# Changing a nanobody against TsaE

The target is the tRNA threonylcarbamoyladenosine biosynthesis protein TsaE from Burkholderiaceae: MPAAPVASVEPLTPLSERVFELPDEAASLAFGERFANALRATRAGLHVHLLGDLGAGKTTLVRATLHALGHTGRVRSPTYTLVEPYRIVPREDDVNELEAPRVYDIYHFDLYRFADPAEWIEAGFREYFDGHALCLVEWPQKAGALIGAPDLSLSLDLAGEGRVLTARAYSARGKDCLDRC

The starting binder is a 124-residue nanobody: QVQLVESGGGSVQAGGSLRLSCAASGSLSDFKYVAWFRQAPGKGREGVAVISKKTYYADAVKGRFTISQDNAKNTLYLQMNSLKPEDTAMYYCAAFNWDPDYDDYPDIYNNVYWGQGTQVTVSS

Modelled complex:
Amino acid sequence: MPAAPVASVEPLTPLSERVFELPDEAASLAFGERFANALRATRAGLHVHLLGDLGAGKTTLVRATLHALGHTGRVRSPTYTLVEPYRIVPREDDVNELEAPRVYDIYHFDLYRFADPAEWIEAGFREYFDGHALCLVEWPQKAGALIGAPDLSLSLDLAGEGRVLTARAYSARGKDCLDRC
Amino acid sequence: QVQLVESGGGSVQAGGSLRLSCAASGSLSDFKYVAWFRQAPGKGREGVAVISKKTYYADAVKGRFTISQDNAKNTLYLQMNSLKPEDTAMYYCAAFNWDPDYDDYPDIYNNVYWGQGTQVTVSS
Repeated sequence: MPAAPVASVEPLTPLSERVFELPDEAASLAFGERFANALRATRAGLHVHLLGDLGAGKTTLVRATLHALGHTGRVRSPTYTLVEPYRIVPREDDVNELEAPRVYDIYHFDLYRFADPAEWIEAGFREYFDGHALCLVEWPQKAGALIGAPDLSLSLDLAGEGRVLTARAYSARGKDCLDRC
Repeated sequence: QVQLVESGGGSVQAGGSLRLSCAASGSLSDFKYVAWFRQAPGKGREGVAVISKKTYYADAVKGRFTISQDNAKNTLYLQMNSLKPEDTAMYYCAAFNWDPDYDDYPDIYNNVYWGQGTQVTVSS
């Protein structure tokens, strides 16, 4: 006699959702600055999914966020290398005027070229999701469920000449970050 | 429509072995992906081994764990040898399909059939 269906894990249901209208590129860059400030204040690692079609502005958002966090070099999507690491070391004046110093380990993923979600398992990326690093993942659906649930998703959709960003938090860490945006 | 029930978990000393089973109420062969995941306390759920067109293993378990499937019994297995304390986790059976052109977010998570989990504890 079969038992009632057993839900092993609650469905991926957001704890909160916020919508941001981004009418032009300047607004998108400003959101990246706000997101960077929220990340600094959260003081914990996050698993972040970036959603949207080609050209929706995902990499632009990553670039704005990394620059606001202190990265000074180029930022492009790692479509062939799959992951690009960044290490952001606080400047001395930031330490003297701000909270306790913190080194950011950041990993930017682009899974667009995955042919099979099982590639996620073999790629050995699990170590990057250690609870301390910021992981920004473009095209996370290419890894299916194998990539794991995010703390936060940021979905960019076209709206006229601008974008609408829908942010959904799936964990307490994600919600804390989203609340600060 | 499928129900998945794991069994075979327990406590074992490092270096020991356990075999997990996942009994399915329907045909596992209808799914492109059948897998074992694990979740340690305070961590996210992570894939450990997957059967699709071929078999895939996370680096941390390669050579120690073997995933196998018995379609006649509708059962998925995970043979775990040379167990280490870091293998301590709740282990989950999963079955799902995936279509890169059709699956919407978050359906890639909500359309996975999960078991309730079985605990594996490895003491040093």

Numbering runs sequentially along each chain, without an antibody scheme.

The site includes an acidic, largely helical stretch of the target from Asp116 to Glu122, a helix and loop from Gln141 to Pro150, the strand residues His49 and Leu51, and the N-terminal loop around Leu12. The binder's CDR1 and CDR2 loops face the acidic stretch, while CDR3 covers most of the rest.

All structures and effects on binding here are computed predictions, not measurements. Each variant is compared with the parent, the best design up to that point.

## Tyr33Arg

Q: Is it true, as my colleague thinks, that the Tyr33Arg variant binds more poorly than the parent?

A: Yes, it is predicted to bind far more poorly. In CDR1, Tyr33 hydrogen-bonds to target Asp116 and rests against Pro117. Arginine might seem a natural partner for the aspartate, but the variant cannot be placed reliably on the target. Possibly a long, charged side chain is a poor fit beside the nonpolar proline.

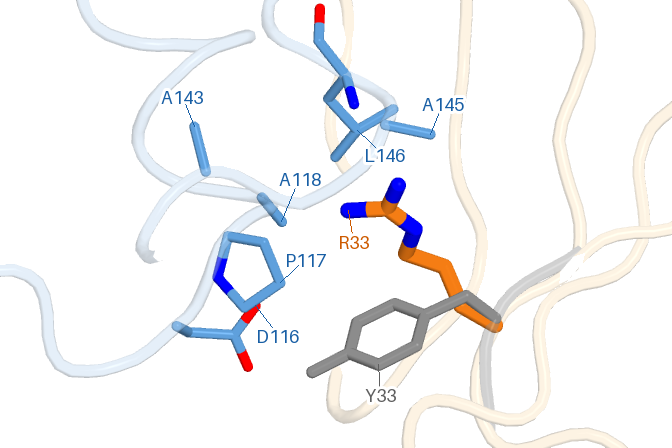
Tyr33Arg laid onto the parent's pose, with the old side chain gray, the new one orange, and target residues including Asp116, Pro117 and Leu146 blue. These views use one predicted model apiece and draw its polar contacts as dashes; only those that persist from model to model count as bonds in the text.

## Asn110Tyr

Q: Is binding preserved, improved, or reduced following Asn110Tyr?

A: Reduced, in the prediction. In CDR3, Asn110 touches target Pro11 and hydrogen-bonds to the backbone of Leu12. Tyrosine lies against target Val9 and Pro11 without that bond, and binder Gln3 loses contact with target Pro5. The exposed backbone seems to favor a compact polar partner.

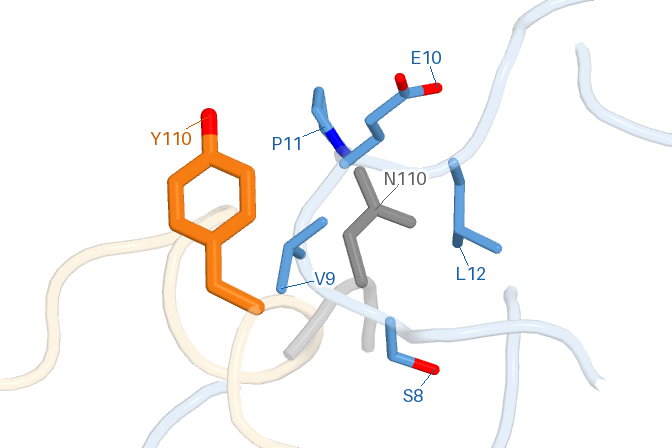
Asn110Tyr beside target Val9, Pro11 and Leu12.

## Tyr109Thr

Q: Would you kindly tell me whether Tyr109Thr is a gain or a loss for binding?

A: A large predicted loss. Tyr109 of CDR3 covers target Leu12, Ala145, Gly148 and Ala149 and hydrogen-bonds to the Gly148 backbone. With threonine, no dependable binding arrangement emerges. The short side chain probably cannot span this patch as a ring does.

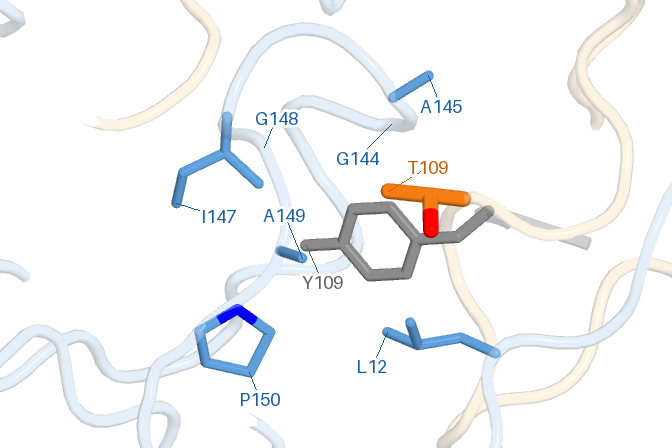
Tyr109Thr with target Leu12, Ala145, Gly148 and Ala149.

## Val112Thr

Q: Would the nanobody bind better or worse after Val112Thr?

A: Neither; binding is expected to be similar. Both of these similarly shaped side chains only graze target Ala145 from the end of CDR3. Nearby contacts rearrange, with binder Tyr105 trading its hydrogen bond to target His49 for one to the Gly144 backbone, but there is no net benefit and the parent stays.

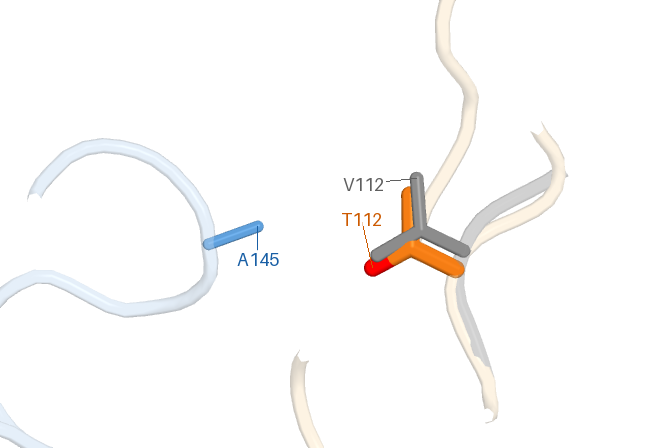
Val112Thr next to target Ala145.

## Pro100Val

Q: My colleague thinks the Pro100Val variant binds more poorly than the parent. Is that so?

A: No, predicted binding is comparable. Pro100 in CDR3 just brushes target Lys142. Valine contacts target Ala115 and Asp116, and its backbone hydrogen-bonds to Lys142. The added contacts bring no evident advantage, perhaps because proline's rigidity is lost, and the change is not kept.

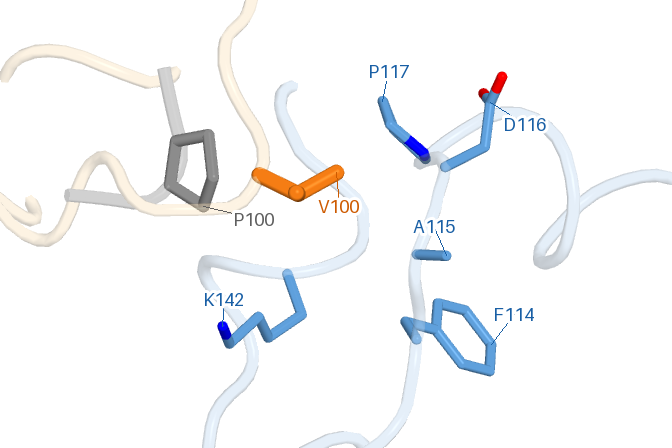
Pro100Val near target Ala115, Asp116 and Lys142.

## Tyr33Arg, Tyr57Pro, Phe96Arg and Asn110Tyr

Q: Is binding preserved, improved, or reduced when Tyr33Arg, Tyr57Pro, Phe96Arg and Asn110Tyr come together?

A: Greatly reduced, by prediction, and the complex has no trustworthy geometry. The changes at 33 and 110 are each unfavorable alone. In addition, Phe96Arg puts a charge where CDR3 meets target Leu146, and proline might distort CDR2, where Tyr57 skims target Ile121 and Glu122. Their shares of the loss cannot be separated.

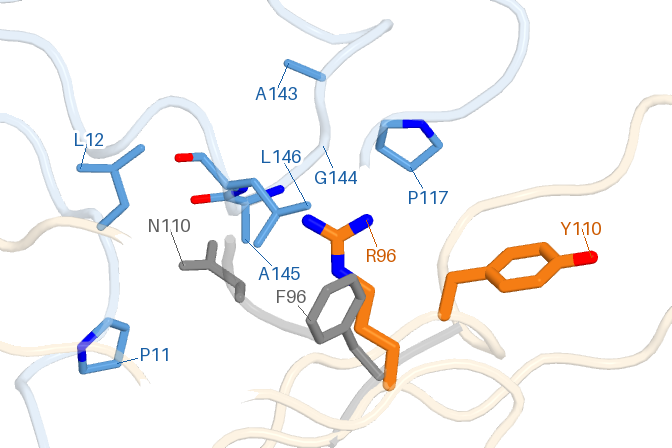
Asn110Tyr and Phe96Arg laid onto the parent's pose, with target Pro11, Leu12, Ala145 and Leu146.

## Phe96Tyr

Q: In your view, is Phe96Tyr a gain or a loss?

A: A loss, as modelled. Binder Phe96 sits against target Leu146, whereas tyrosine hardly reaches it. Binder Phe37 and Val50 also gather around that leucine, so an added hydroxyl is probably hard to accommodate in this hydrophobic cluster.

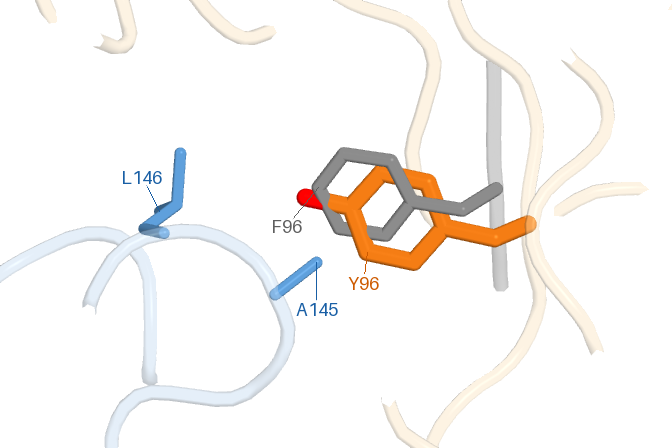
Phe96Tyr beside target Ala145 and Leu146.

## Pro106Glu

Q: Would binding be better or worse after Pro106Glu?

A: Better, the prediction says. Pro106 in CDR3 contacts target Leu12. Glutamate keeps that contact and adds a salt bridge to target Arg168 and a hydrogen bond to Tyr170. Its carbon stem apparently preserves the packing while its carboxylate reaches new partners. This variant becomes the parent.

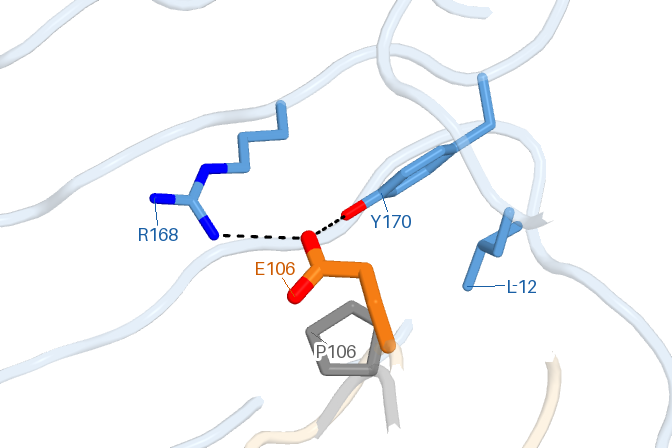
Pro106Glu with target Leu12, Arg168 and Tyr170.

## Ser29Gly

Q: Does the Ser29Gly variant bind more poorly, as my colleague believes?

A: No, computed binding is about the same. Neither serine nor glycine at this CDR1 position makes a lasting contact with the target, which likely explains the indifference. Serine stays.

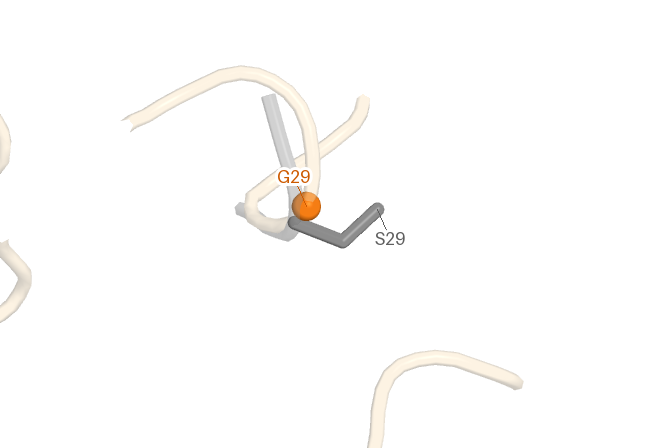
Ser29Gly, with no target residue close enough to draw.

## Ser52Lys

Q: Does Ser52Lys preserve, improve, or reduce binding?

A: It reduces predicted binding. Ser52 in CDR2 lies at the edge of contact with target Asp116 and Ala118. Lysine presses against Asp116 and forms a salt bridge with it, so the contacts do not explain the loss. Confining a long side chain and stripping water from its charge may cost more than the pairing returns.

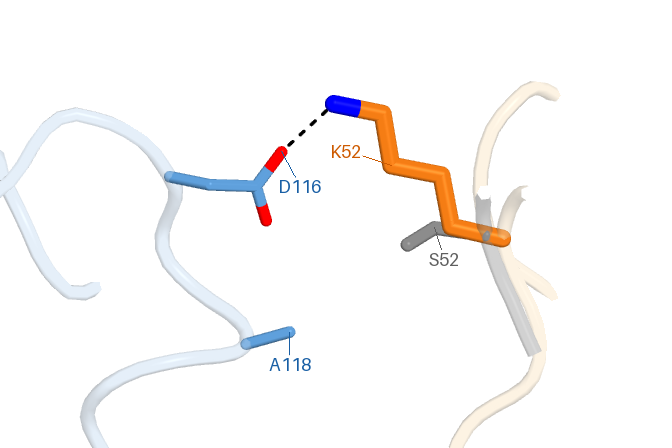
Ser52Lys near target Asp116 and Ala118.

## Tyr56Met, Asp59Trp, Phe96Glu and Tyr105Phe

Q: Would you call Tyr56Met, Asp59Trp, Phe96Glu and Tyr105Phe together a gain or a loss?

A: A large computed loss. In CDR2, Met56 keeps tyrosine's contacts with target Ala118 and Glu122 but loses Ile121, while Trp59 bonds to the Glu122 backbone where aspartate scarcely meets the target. In CDR3, Glu96 exchanges packing against target Leu146 for a hydrogen bond to the Ala145 backbone. Binder Phe105 lacks the hydrogen bond to target His49 and moves from Leu51 toward the Gly148 loop. Binder Tyr33 also lets go of target Asp116. A charge in the hydrophobic cluster is a plausible cause, but no change is isolated.

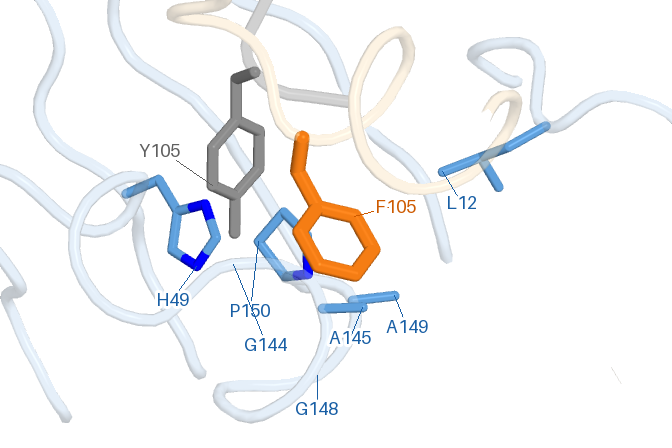
Tyr105Phe, with the parent laid onto the new pose, near target Leu12, His49, Gly148 and Pro150.

## Tyr105Arg

Q: Would the nanobody bind better or worse with Tyr105Arg?

A: Worse, as modelled. Binder Tyr105 contacts target Leu12, His49 and Leu51 and hydrogen-bonds to His49. Arginine keeps Leu51 but turns toward target Asp53 and Asp157 for salt bridges and Ser155 for a hydrogen bond. Meanwhile, binder Trp98 shifts off target Pro117 and Lys142. The new charge pairs apparently do not make up for the ring's fit.

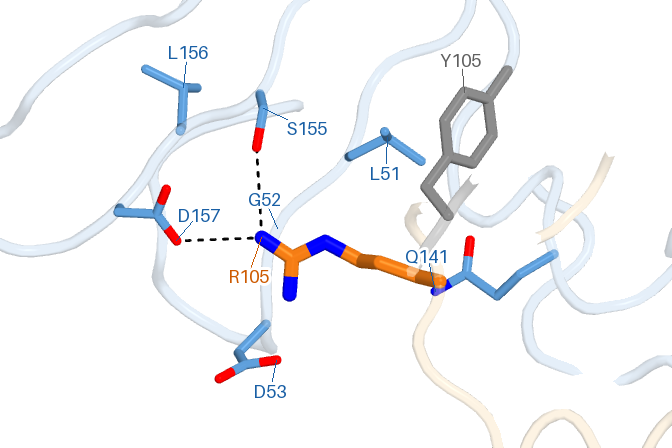
Tyr105Arg among target Leu51, Asp53, Ser155 and Asp157.

## Tyr109Gly

Q: My colleague expects Tyr109Gly to weaken binding. Do you agree?

A: Yes, the prediction sides with your colleague. Glycine gives up the ring's coverage of target Leu12, Ala145, Gly148 and Ala149, leaving only glancing contact with Val9 and Glu10. Farther away, binder Glu46 loses its salt bridge to target Arg126. As with threonine, the missing ring is the likely problem.

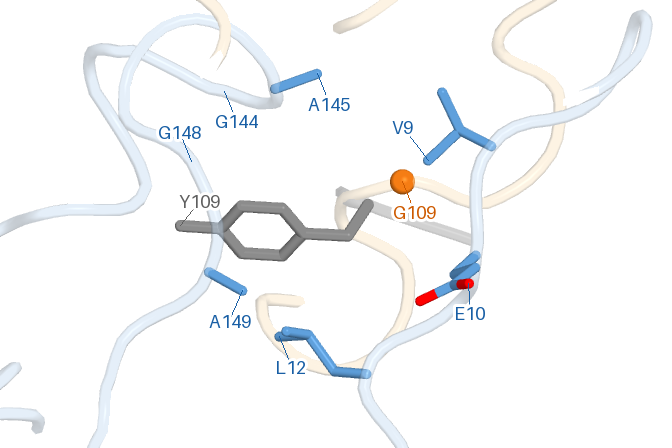
Tyr109Gly with target Val9, Glu10, Leu12 and Gly148.

## Asp103Thr

Q: Is binding preserved, improved, or reduced following Asp103Thr?

A: Improved, by prediction. Asp103 in CDR3 has no stable target contact, whereas threonine rests against target Gln141. That contact may help, as may removing a charge from an acidic binder loop.

This variant becomes the parent, and its CDR3 sits differently. Binder Asp104 pairs with target Arg168, binder Tyr105 covers target Ala145 and Ile147 to Pro150, and binder Tyr109 retains only target Leu12.

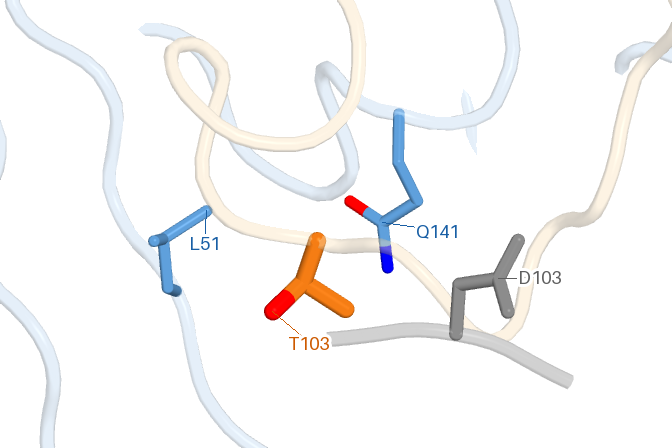
Asp103Thr, with the previous parent laid onto the new pose, near target Leu51 and Gln141.

## Lys54Arg

Q: Would you kindly say whether Lys54Arg is a gain or a loss?

A: Seemingly neither; the prediction is a wash. Lys54 in CDR2 has no consistent partner, while arginine forms a salt bridge with target Glu122. Surface charge pairs compete with water, which may explain why this one adds so little. The parent stays.

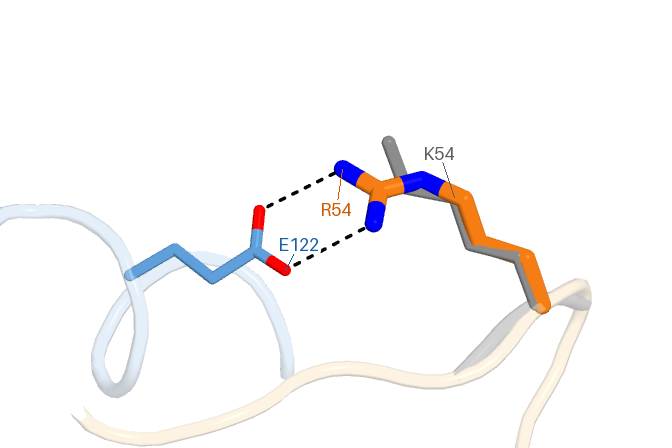
Lys54Arg beside target Glu122.

## Tyr109Phe

Q: Would binding be better or worse after Tyr109Phe?

A: Worse, according to the prediction. Where binder Tyr109 touches only target Leu12, phenylalanine also covers Ala145 and Ile147 to Ala149. However, the binder shifts: its Thr103 leaves target Gln141, its Asp104 loses target Arg168, and its Tyr105 switches hydrogen-bond partners from target Ala145 to His49. The rearrangement may outweigh the extra packing.

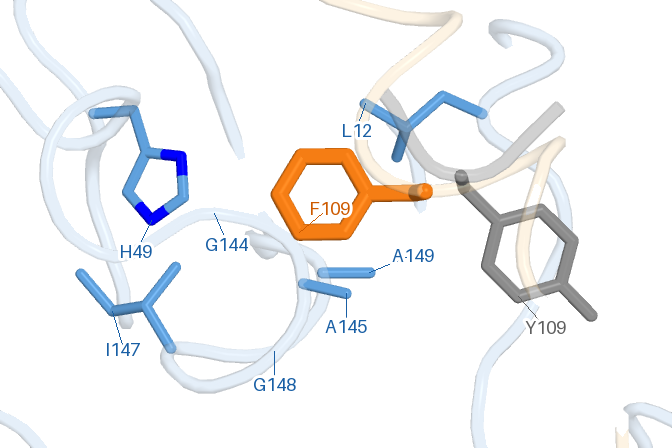
Tyr109Phe with target Leu12, Ala145, Ile147 and Ala149.

## Tyr105Ile

Q: Is it true, as my colleague suspects, that the Tyr105Ile variant binds more poorly?

A: Yes, weaker binding is predicted. In this parent, Tyr105 spans target Leu12, His49, Ala145 and Ile147 to Pro150, and bonds to the Ala145 backbone. Isoleucine reaches only target His49, Leu51 and Pro150, and the contacts made by binder Thr103 and Asp104 are lost. Together with the arginine result, this suggests that the position favors a broad ring.

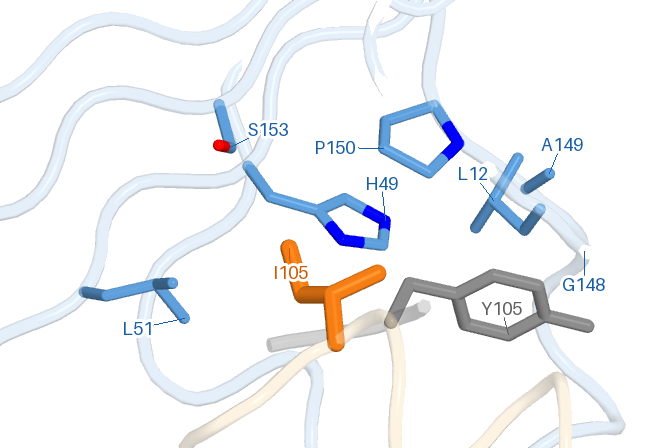
Tyr105Ile near target His49, Leu51 and Pro150.

## Lys32Glu, Tyr33Leu, Lys54Arg and Tyr109Phe

Q: Is binding preserved, improved, or reduced following Lys32Glu, Tyr33Leu, Lys54Arg and Tyr109Phe together?

A: Improved, as computed, and all four changes are kept. Binder residue 32 has no lasting target contact before or after. Leu33 keeps the packing against target Pro117 but loses Asp116, which now accepts a hydrogen bond from binder Ser52. Binder Lys53 gains a bond to the target Ala115 backbone, and Arg54 pairs with target Glu122. Binder Phe109 extends from target Leu12 across Ala145 and Ile147 to Pro150, while binder Thr103 and Asp104 lose their partners.

On the same parent, Lys54Arg alone is predicted to be neutral and Tyr109Phe alone unfavorable. The gain therefore seems to depend on the CDR1 changes or on the combination, and no single change can take the credit.

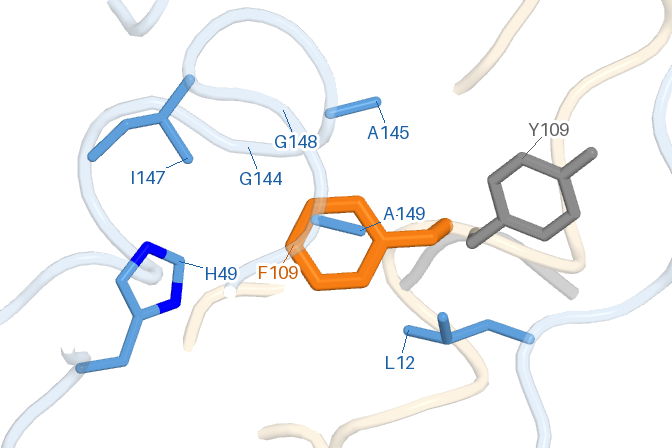
Tyr109Phe within the combined variant, beside target Leu12, Ala145, Ile147 and Ala149.

## The final design

The best design is this last variant: QVQLVESGGGSVQAGGSLRLSCAASGSLSDFELVAWFRQAPGKGREGVAVISKRTYYADAVKGRFTISQDNAKNTLYLQMNSLKPEDTAMYYCAAFNWDPDYTDYEDIFNNVYWGQGTQVTVSS

It carries Lys32Glu, Tyr33Leu, Lys54Arg, Asp103Thr, Pro106Glu and Tyr109Phe. Its interface is modelled with confidence, and its predicted binding is far better than that of the starting nanobody.

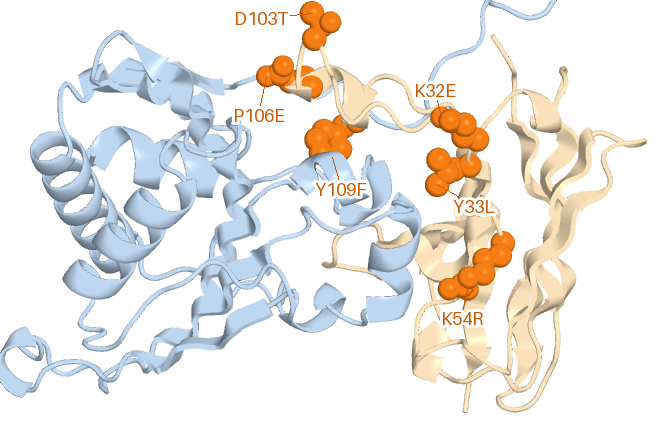
The whole final complex, with the target pale blue, the binder pale orange, and side chains that differ from the start as orange spheres.

## What TsaE wants from a binder

The predictions favor an aromatic CDR3. Binder Phe96, alongside Phe37 and Val50, gives target Leu146 nonpolar surroundings. Tyrosine suits position 105 near target His49, and position 109 needs a ring near target Leu12 and the Gly148 loop, with the choice of tyrosine or phenylalanine depending on the other changes. Binder Trp98 and Tyr56 also make broad contacts, though neither is varied alone.

Around this core, the predictions favor glutamate at 106 facing target Arg168 and Tyr170, threonine over aspartate at 103, and asparagine at 110 against the target Leu12 backbone. Near target Asp116 and Pro117, they favor a small polar residue at 52 and an uncharged packing residue at 33.

They disfavor removing the rings at 105 and 109, adding polarity at 96, and placing long positive side chains at 33 or 52. A new salt bridge is not enough in itself: the one at 106 accompanies a predicted gain, while those at 52, 54 and 105, each introduced alone, do not.